# Reading an antibody interface on a KTSC domain protein

A histidine on a strand of the target offers an antibody two things: a backbone to hydrogen-bond with and a ring to rest against. Nearby helices carry both hydrophobic and acidic side chains. The target is a KTSC domain-containing protein from Gammaproteobacteria, and the binder is an antibody Fv.

Target sequence: MTSLISFNITKTFPMIVSGNSYTISFAENVDEFVIFVSNDSNGKQSKYHFDRDTASDFKHYHDEDLHNQVLEVIRSDIQNGIV

Starting design: VH: EVQLVESGGGLVQPGGSLRLSCAASGFIFRYFPMNWVRQAPGKGLEWVGEIKPLLLGSTTHYAESVKGRFTISRDDSKNSLYLQMNSLKTEDTAVYYCARGDALIYLSGEDDDRTNPWGQGTTVTVSS VL: DIVMTQTPLSLSVTPGQPASISCKSSQSLVTPTGKNRLNWVLQKPGQSPQRLIYEASNRDSGVPDRFSGSGSGTDFTLKISRVEAEDVGVYYCMQYYSLTTFGQGTKLEIK

The predicted pose of the binder on its target:
Amino acid sequence: MTSLISFNITKTFPMIVSGNSYTISFAENVDEFVIFVSNDSNGKQSKYHFDRDTASDFKHYHDEDLHNQVLEVIRSDIQNGIV
Amino acid sequence: EVQLVESGGGLVQPGGSLRLSCAASGFIFRYFPMNWVRQAPGKGLEWVGEIKPLLLGSTTHYAESVKGRFTISRDDSKNSLYLQMNSLKTEDTAVYYCARGDALIYLSGEDDDRTNPWGQGTTVTVSS
Amino acid sequence: DIVMTQTPLSLSVTPGQPASISCKSSQSLVTPTGKNRLNWVLQKPGQSPQRLIYEASNRDSGVPDRFSGSGSGTDFTLKISRVEAEDVGVYYCMQYYSLTTFGQGTKLEIK
């Protein structure tokens, strides 16, 4: 039995990887960030999430938004058939 | 099922070197920081060091007792963690465990696995 | 380094009775979002360590509900409401706020 989790969508945009179309949505709640990845051809959805402390630490030490780095992880996972 | 299997332990003389490996399976290895923890005979757990994922620059940190002598590395393509031990001392005699830290990024279907598994350990004996 | 101090170091308990283990850190373990970076780990005789509690108060999957963790900041407690024979072993608190350090361990025995 899974818990229901509510997230607020903050941004949605397309991503093309190796000719295949995906819909990316940034979302968040008080505890964490989530990036939804929907494969436009078959409707499969994957969720990448990381907590706010991790995002804050990353910004502090790397002076960069962790969302950008996770998008690169998503692109690589798609290319390798994981997503 | 998540598994960590250490190997490479053995008997070595003081001043010698040894390389330990930890083979990981059942999870997306590159998402996780990894740790080495040791336990000398009859003693408590002692953290040896950590390596962060590539996302965080694969940064390593070490306990003061091993700094400069031990090097942690990882190969995400082989789902493997390594501990290179140089200039070994008798006080390095222990069972060495690899342990998975908390994931920095959770993928759907993987986010329900909040376990923090430890391997079964590999024994290093440093003796003349 | 953050020093972790456990008390008691040894505990002998009659089956069915409660047990309580204290862990104190030399620095606060609370993150900006209010999470405590403290785990409780059990090592049963002849076995590898296993995590029982993460973030001070959350039980890992498969851990019986007679185990509970509490506390925040620098003072943490692991409680076992009714000790059973299978609970024997050494209990460690472990901080991962700055690097990682373990308490000395508390050996739990059945009296």

All structures here are predicted, and the binding outcomes are computed from them rather than measured. Binder residues are marked HC (heavy chain) or LC (light chain) and numbered sequentially along each chain; unmarked residues belong to the target. Each trial modifies the current lead, initially the starting design.

## The light chain and the aspartates

LC Lys35 forms a salt bridge with Asp51, while HC Asp111 has no steady target contact. What do LC K35R and HC D111Q do?

Predicted binding is about the same, so neither is kept. LC Arg35 only grazes Asp31, Asp51 and Asp53, HC Gln111 finds no partner, and LC Arg37 loses its salt bridge to Asp57. These charge pairs may contribute little here.

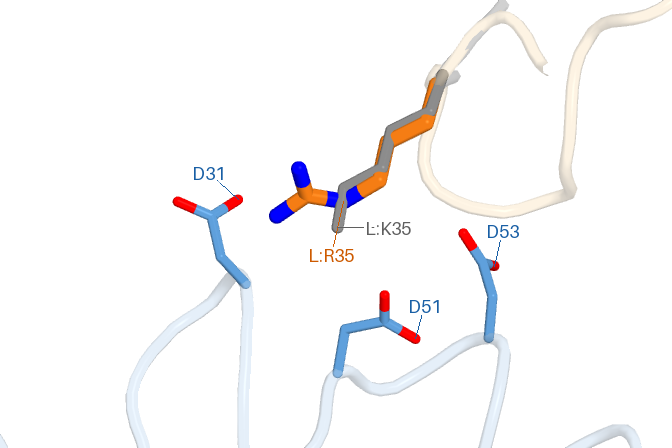
LC K35R near Asp31, Asp51 and Asp53, with the old side chain gray, the new one orange and target residues blue. In every panel, a dashed line is a polar contact in that particular model; the text follows the consensus of the predictions, so the two can differ.

What if LC R37K replaces the arginine paired with Asp57, alongside HC D111S?

Again the modelled stability hardly moves, and the current lead stays. Neither new residue holds a steady contact, suggesting that the bridge to Asp57 is dispensable.

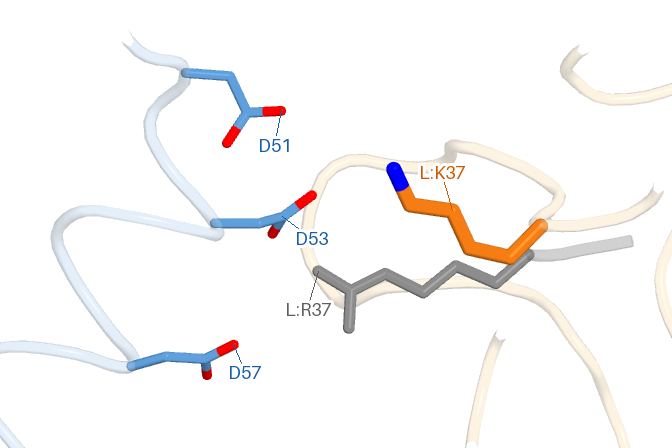
LC R37K with Asp51, Asp53 and Asp57.

LC Thr31 lies against Asp53 and hydrogen-bonds to it. How does LC T31E fare with HC D111Y?

The pair is predicted to diminish binding and is dropped. The model yields no reliable pose from which to read contacts. Repulsion between glutamate and Asp53 is plausible, though the tyrosine could also contribute.

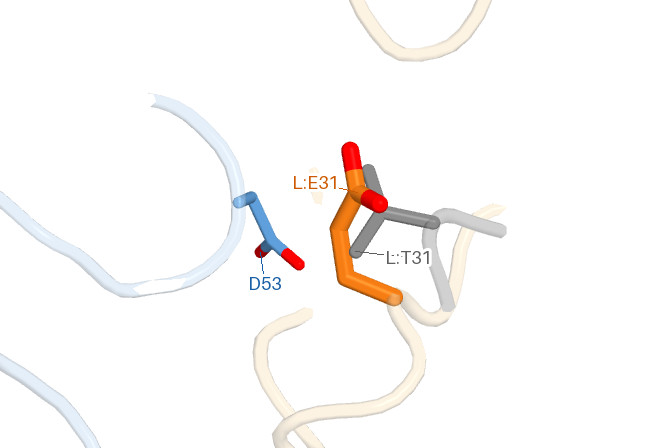
LC T31E beside Asp53.

## The heavy loops across helix and strand

In CDR-H1, HC Arg30 forms a salt bridge with Asp77, while HC Tyr31 hydrogen-bonds to Asp77 and touches Val73. What follows from HC R30K with HC Y31A?

Together they are predicted to destabilize the complex and are discarded. The binder's placement becomes uncertain. Lysine keeps the charge whereas alanine loses both ring and hydroxyl, so the missing tyrosine is a reasonable but unproven suspect.

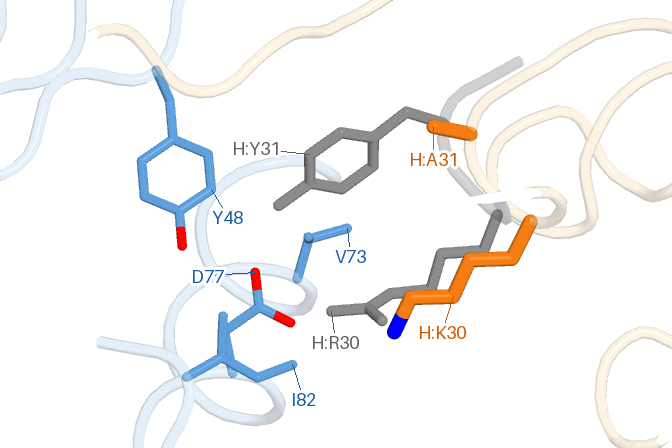
HC R30K and HC Y31A with Tyr48, Val73, Asp77 and Ile82.

HC Tyr106 in CDR-H3 rests on His49 and shares a backbone hydrogen bond with it. What happens with HC Y106S and HC D111K?

Binding is predicted to be essentially unchanged, and the current lead stands. HC Ser106 keeps the backbone bond without the packing, and HC Lys111 stays unengaged. Contacts from HC Tyr31 to Val73 and HC Ile105 to Val70 also lapse. The backbone pairing may matter more than the ring.

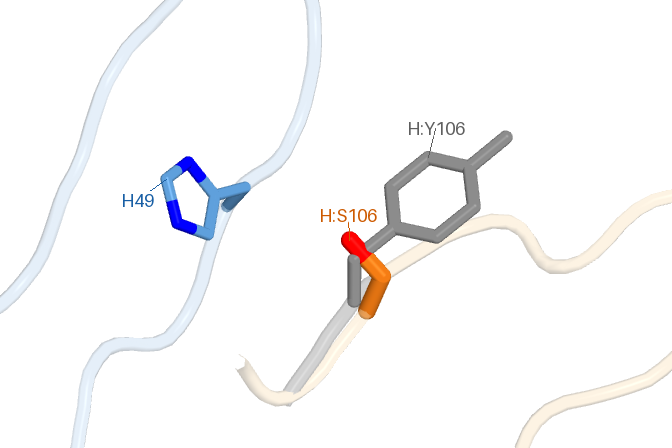
HC Y106S next to His49.

HC Leu55 in CDR-H2 touches Leu66 and Gln69, and HC Ile105 touches Val70. What is the effect of HC L55F with HC I105L?

This combination is predicted to stabilize the complex greatly and becomes the current lead. HC Phe55 meets Leu66 and Val73, while HC Leu105 reaches Tyr48, Phe50, Val70 and Val73, although HC Leu104 eases off Thr54. The larger ring and differently branched leucine probably fill the hydrophobic surface between helix and strand more completely. Their individual shares are unknown.

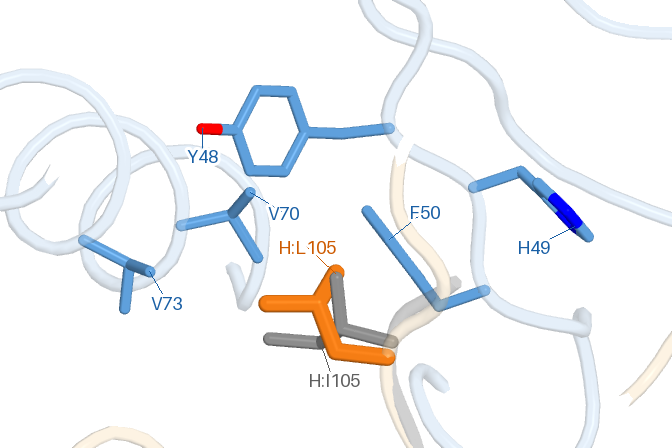
HC I105L among Tyr48, His49, Phe50, Val70 and Val73.

HC Phe55 now covers Leu66 and Val73, and HC Ser108 pairs its backbone with that of Lys47. What do HC F55I and HC S108W bring?

They are predicted to diminish binding sharply and are rejected. HC Ile55 touches Leu66 and Gln69, as leucine did, and misses Val73. HC Trp108 keeps the backbone bond and leans on Lys47. Losing the aromatic reach to Val73 may explain much of the drop, but the tryptophan cannot be cleared.

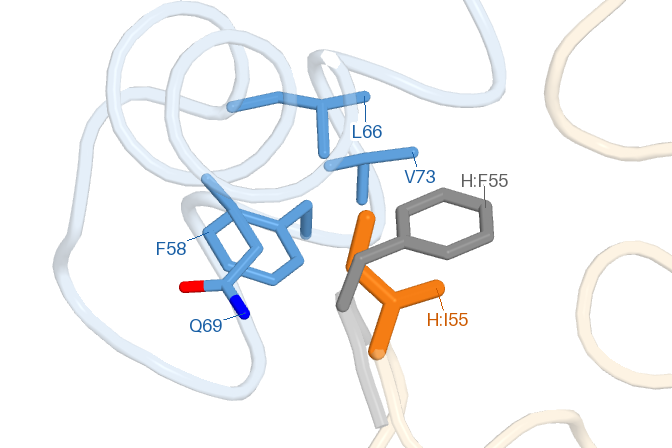
HC F55I with Phe58, Leu66, Gln69 and Val73.

Suppose HC S108W comes instead with LC K35N, replacing the lysine paired with Asp51. What then?

This variant is predicted to destabilize the complex, though less severely, and is set aside. The tryptophan contacts Lys47 as before, LC Asn35 merely brushes Asp53, and HC Leu107 leaves Val83. Either bulk beside the strand or the loss of a positive charge could be responsible.

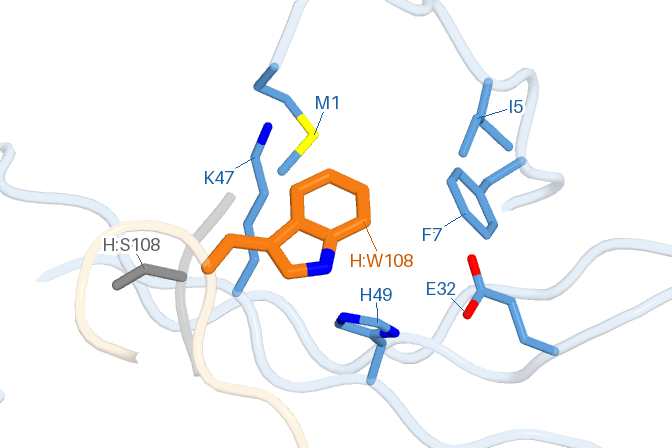
HC S108W with Met1, Ile5, Phe7, Glu32, Lys47 and His49.

HC Leu107 sits against Tyr48 and Val83, next to the backbone bond from HC Ser108 to Lys47. How do HC L107Y and HC S108A compare?

They are predicted to diminish binding, so the current lead remains. HC Tyr107 contacts Ser46, Tyr48, Ile82 and Val83 and hydrogen-bonds to the Ile82 backbone. HC Ala108 keeps the backbone bond and touches Lys47, while LC Arg37 loses Asp57, a loss tolerated earlier. These contacts do not explain the decline.

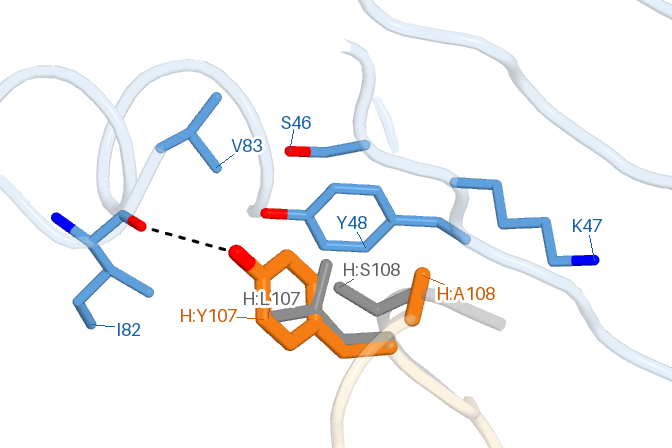
HC L107Y and HC S108A with Ser46, Lys47, Tyr48, Ile82 and Val83.

## Around the rim of the site

HC Arg30 pairs with Asp77, and HC Thr59 touches Tyr61. What results from HC R30F and HC T59S?

The substitutions are predicted to destabilize the complex and are not retained. HC Phe30 settles on Val73, HC Ser59 has no lasting contact, and HC Leu104 regains Thr54. The new packing apparently cannot repay the lost salt bridge and Tyr61 contact.

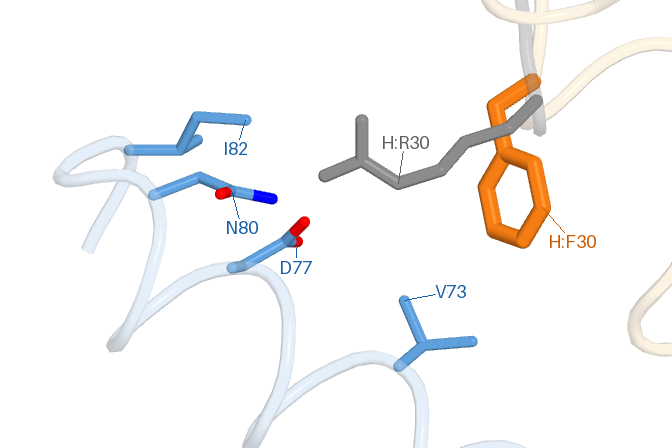
HC R30F near Val73, Asp77, Asn80 and Ile82.

LC Thr33 holds Asp53 through hydrogen bonds and packing, while LC Arg37 pairs with Asp57. What about LC T33R with LC R37H?

Little change in binding is predicted, and neither is carried forward. LC Arg33 still touches Asp53 and forms a salt bridge with Asp31, while LC His37 has no steady partner. The new charge pair may offset the lost hydrogen bonds.

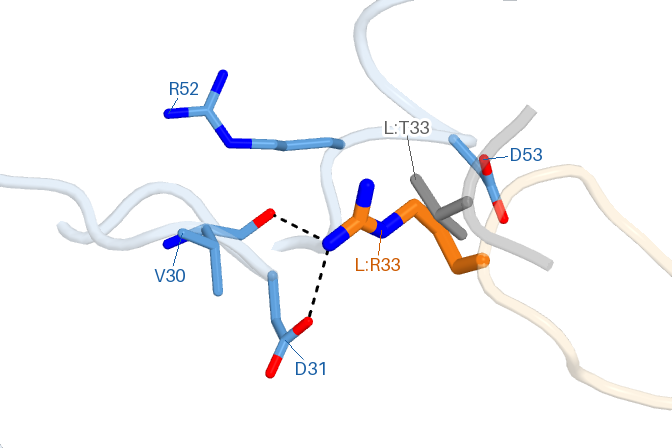
LC T33R with Val30, Asp31, Arg52 and Asp53.

HC Gly57 only skims Phe58. What happens when HC G57L joins LC R37K, again replacing the partner of Asp57?

The pair is predicted to boost binding and gives the new current lead. HC Leu57 lies against Phe58 and His62, while LC Lys37 makes no steady contact. Because LC R37K appeared in a neutral trial earlier, the added hydrophobic packing is the likelier cause.

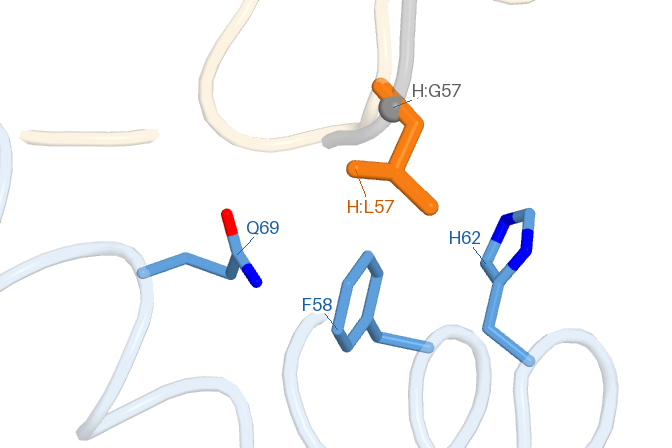
HC G57L with Phe58, His62 and Gln69.

## CDR-H3 and its surroundings

HC Ala103 has no steady contact, and HC Leu104 only brushes His49, Phe50 and Thr54. What comes of HC A103G and HC L104G?

The two glycines are predicted to boost binding greatly, and both enter the current lead. They scarcely touch the target themselves. Elsewhere, HC Phe55 gains Val70, LC Thr33 gains Arg52 but loses its backbone hydrogen bond to Asp53, and LC Lys35 shifts from Asp51 to Asp31. A slimmer, more flexible loop may let the surrounding residues settle closer.

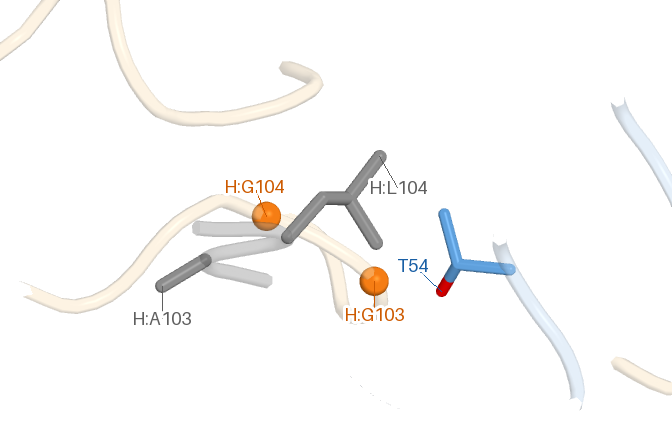
HC A103G and HC L104G near Thr54.

HC Tyr31 still engages Val73 and Asp77, and HC Tyr106 still rests on His49. How do HC Y31V and HC Y106N fare?

They are predicted to destabilize the complex and are dropped. HC Val31 loses Asp77 and hardly reaches Val73, while HC Asn106 keeps only the backbone bond. LC Thr33 recovers its backbone bond to Asp53, but LC Lys37 loses the packing and salt bridge it makes there in the current lead. Since serine was tolerated at HC 106, losing HC Tyr31 seems the more probable cause.

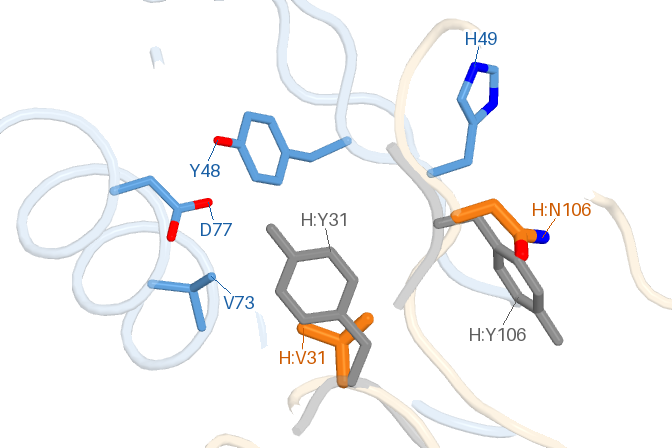
HC Y31V and HC Y106N with Tyr48, His49, Val73 and Asp77.

HC Gly104 lightly touches His49 and Phe50, and HC Asp111 remains unengaged. What do HC G104V and HC D111I do?

This pair is predicted to diminish binding and is not kept. HC Val104 adds only glancing contacts with Asp51 and Thr54, and HC Ile111 adds nothing steady. The packing on Val70, Arg52 and Asp31 that accompanied the glycines disappears, and the LC Thr33 backbone bond returns. This reversal suggests that bulk at HC 104 hinders the fit of other residues.

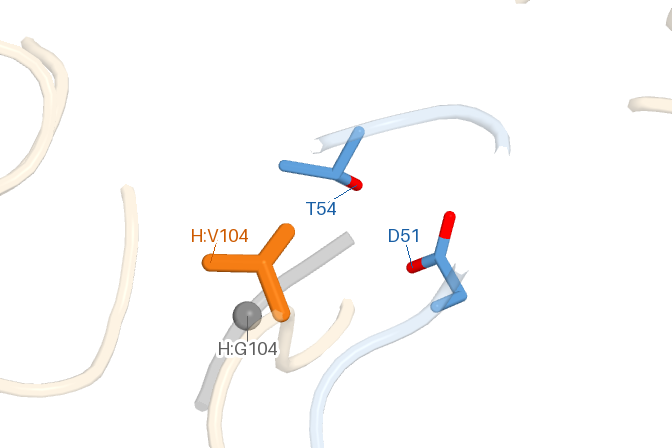
HC G104V beside Asp51 and Thr54.

## The whole interface

The best design combines HC L55F, G57L, A103G, L104G and I105L with LC R37K, and is predicted to bind far more strongly than the start.

Final design: VH: EVQLVESGGGLVQPGGSLRLSCAASGFIFRYFPMNWVRQAPGKGLEWVGEIKPLFLLSTTHYAESVKGRFTISRDDSKNSLYLQMNSLKTEDTAVYYCARGDGGLYLSGEDDDRTNPWGQGTTVTVSS VL: DIVMTQTPLSLSVTPGQPASISCKSSQSLVTPTGKNKLNWVLQKPGQSPQRLIYEASNRDSGVPDRFSGSGSGTDFTLKISRVEAEDVGVYYCMQYYSLTTFGQGTKLEIK

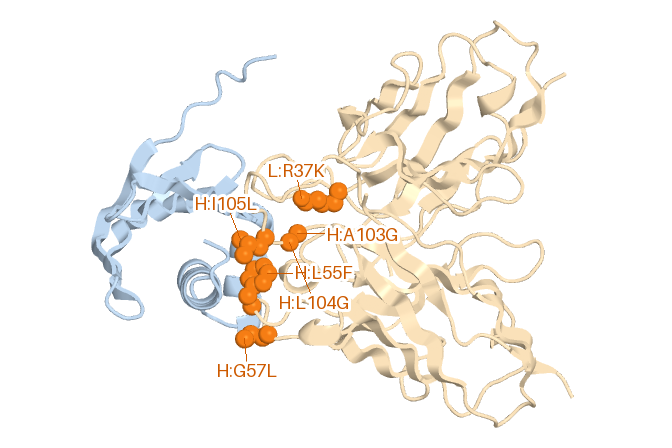
The final complex, with the target pale blue, the binder pale orange and side chains that differ from the start as orange spheres.

The predictions favor a hydrophobic center: an aromatic ring at HC 55 over Leu66, Val70 and Val73, leucine at HC 105 between helix and strand, and leucines at HC 56 and 57 around Phe58. They also favor glycines at HC 103 and 104, with the backbones of HC 106 and 108 pairing with His49 and Lys47 and leucine at HC 107 on Tyr48.

At the rim, the models prefer HC Arg30 and HC Tyr31 facing Asp77, a small hydrogen-bonding residue at LC 31, and polar or positive LC side chains near Asp31 and Asp53. They disfavor bulk at HC 104, large aromatics at HC 107 or 108, removing the partners of Asp77, and placing an acid beside Asp53. Because the substitutions came in pairs, each single-position preference remains an inference.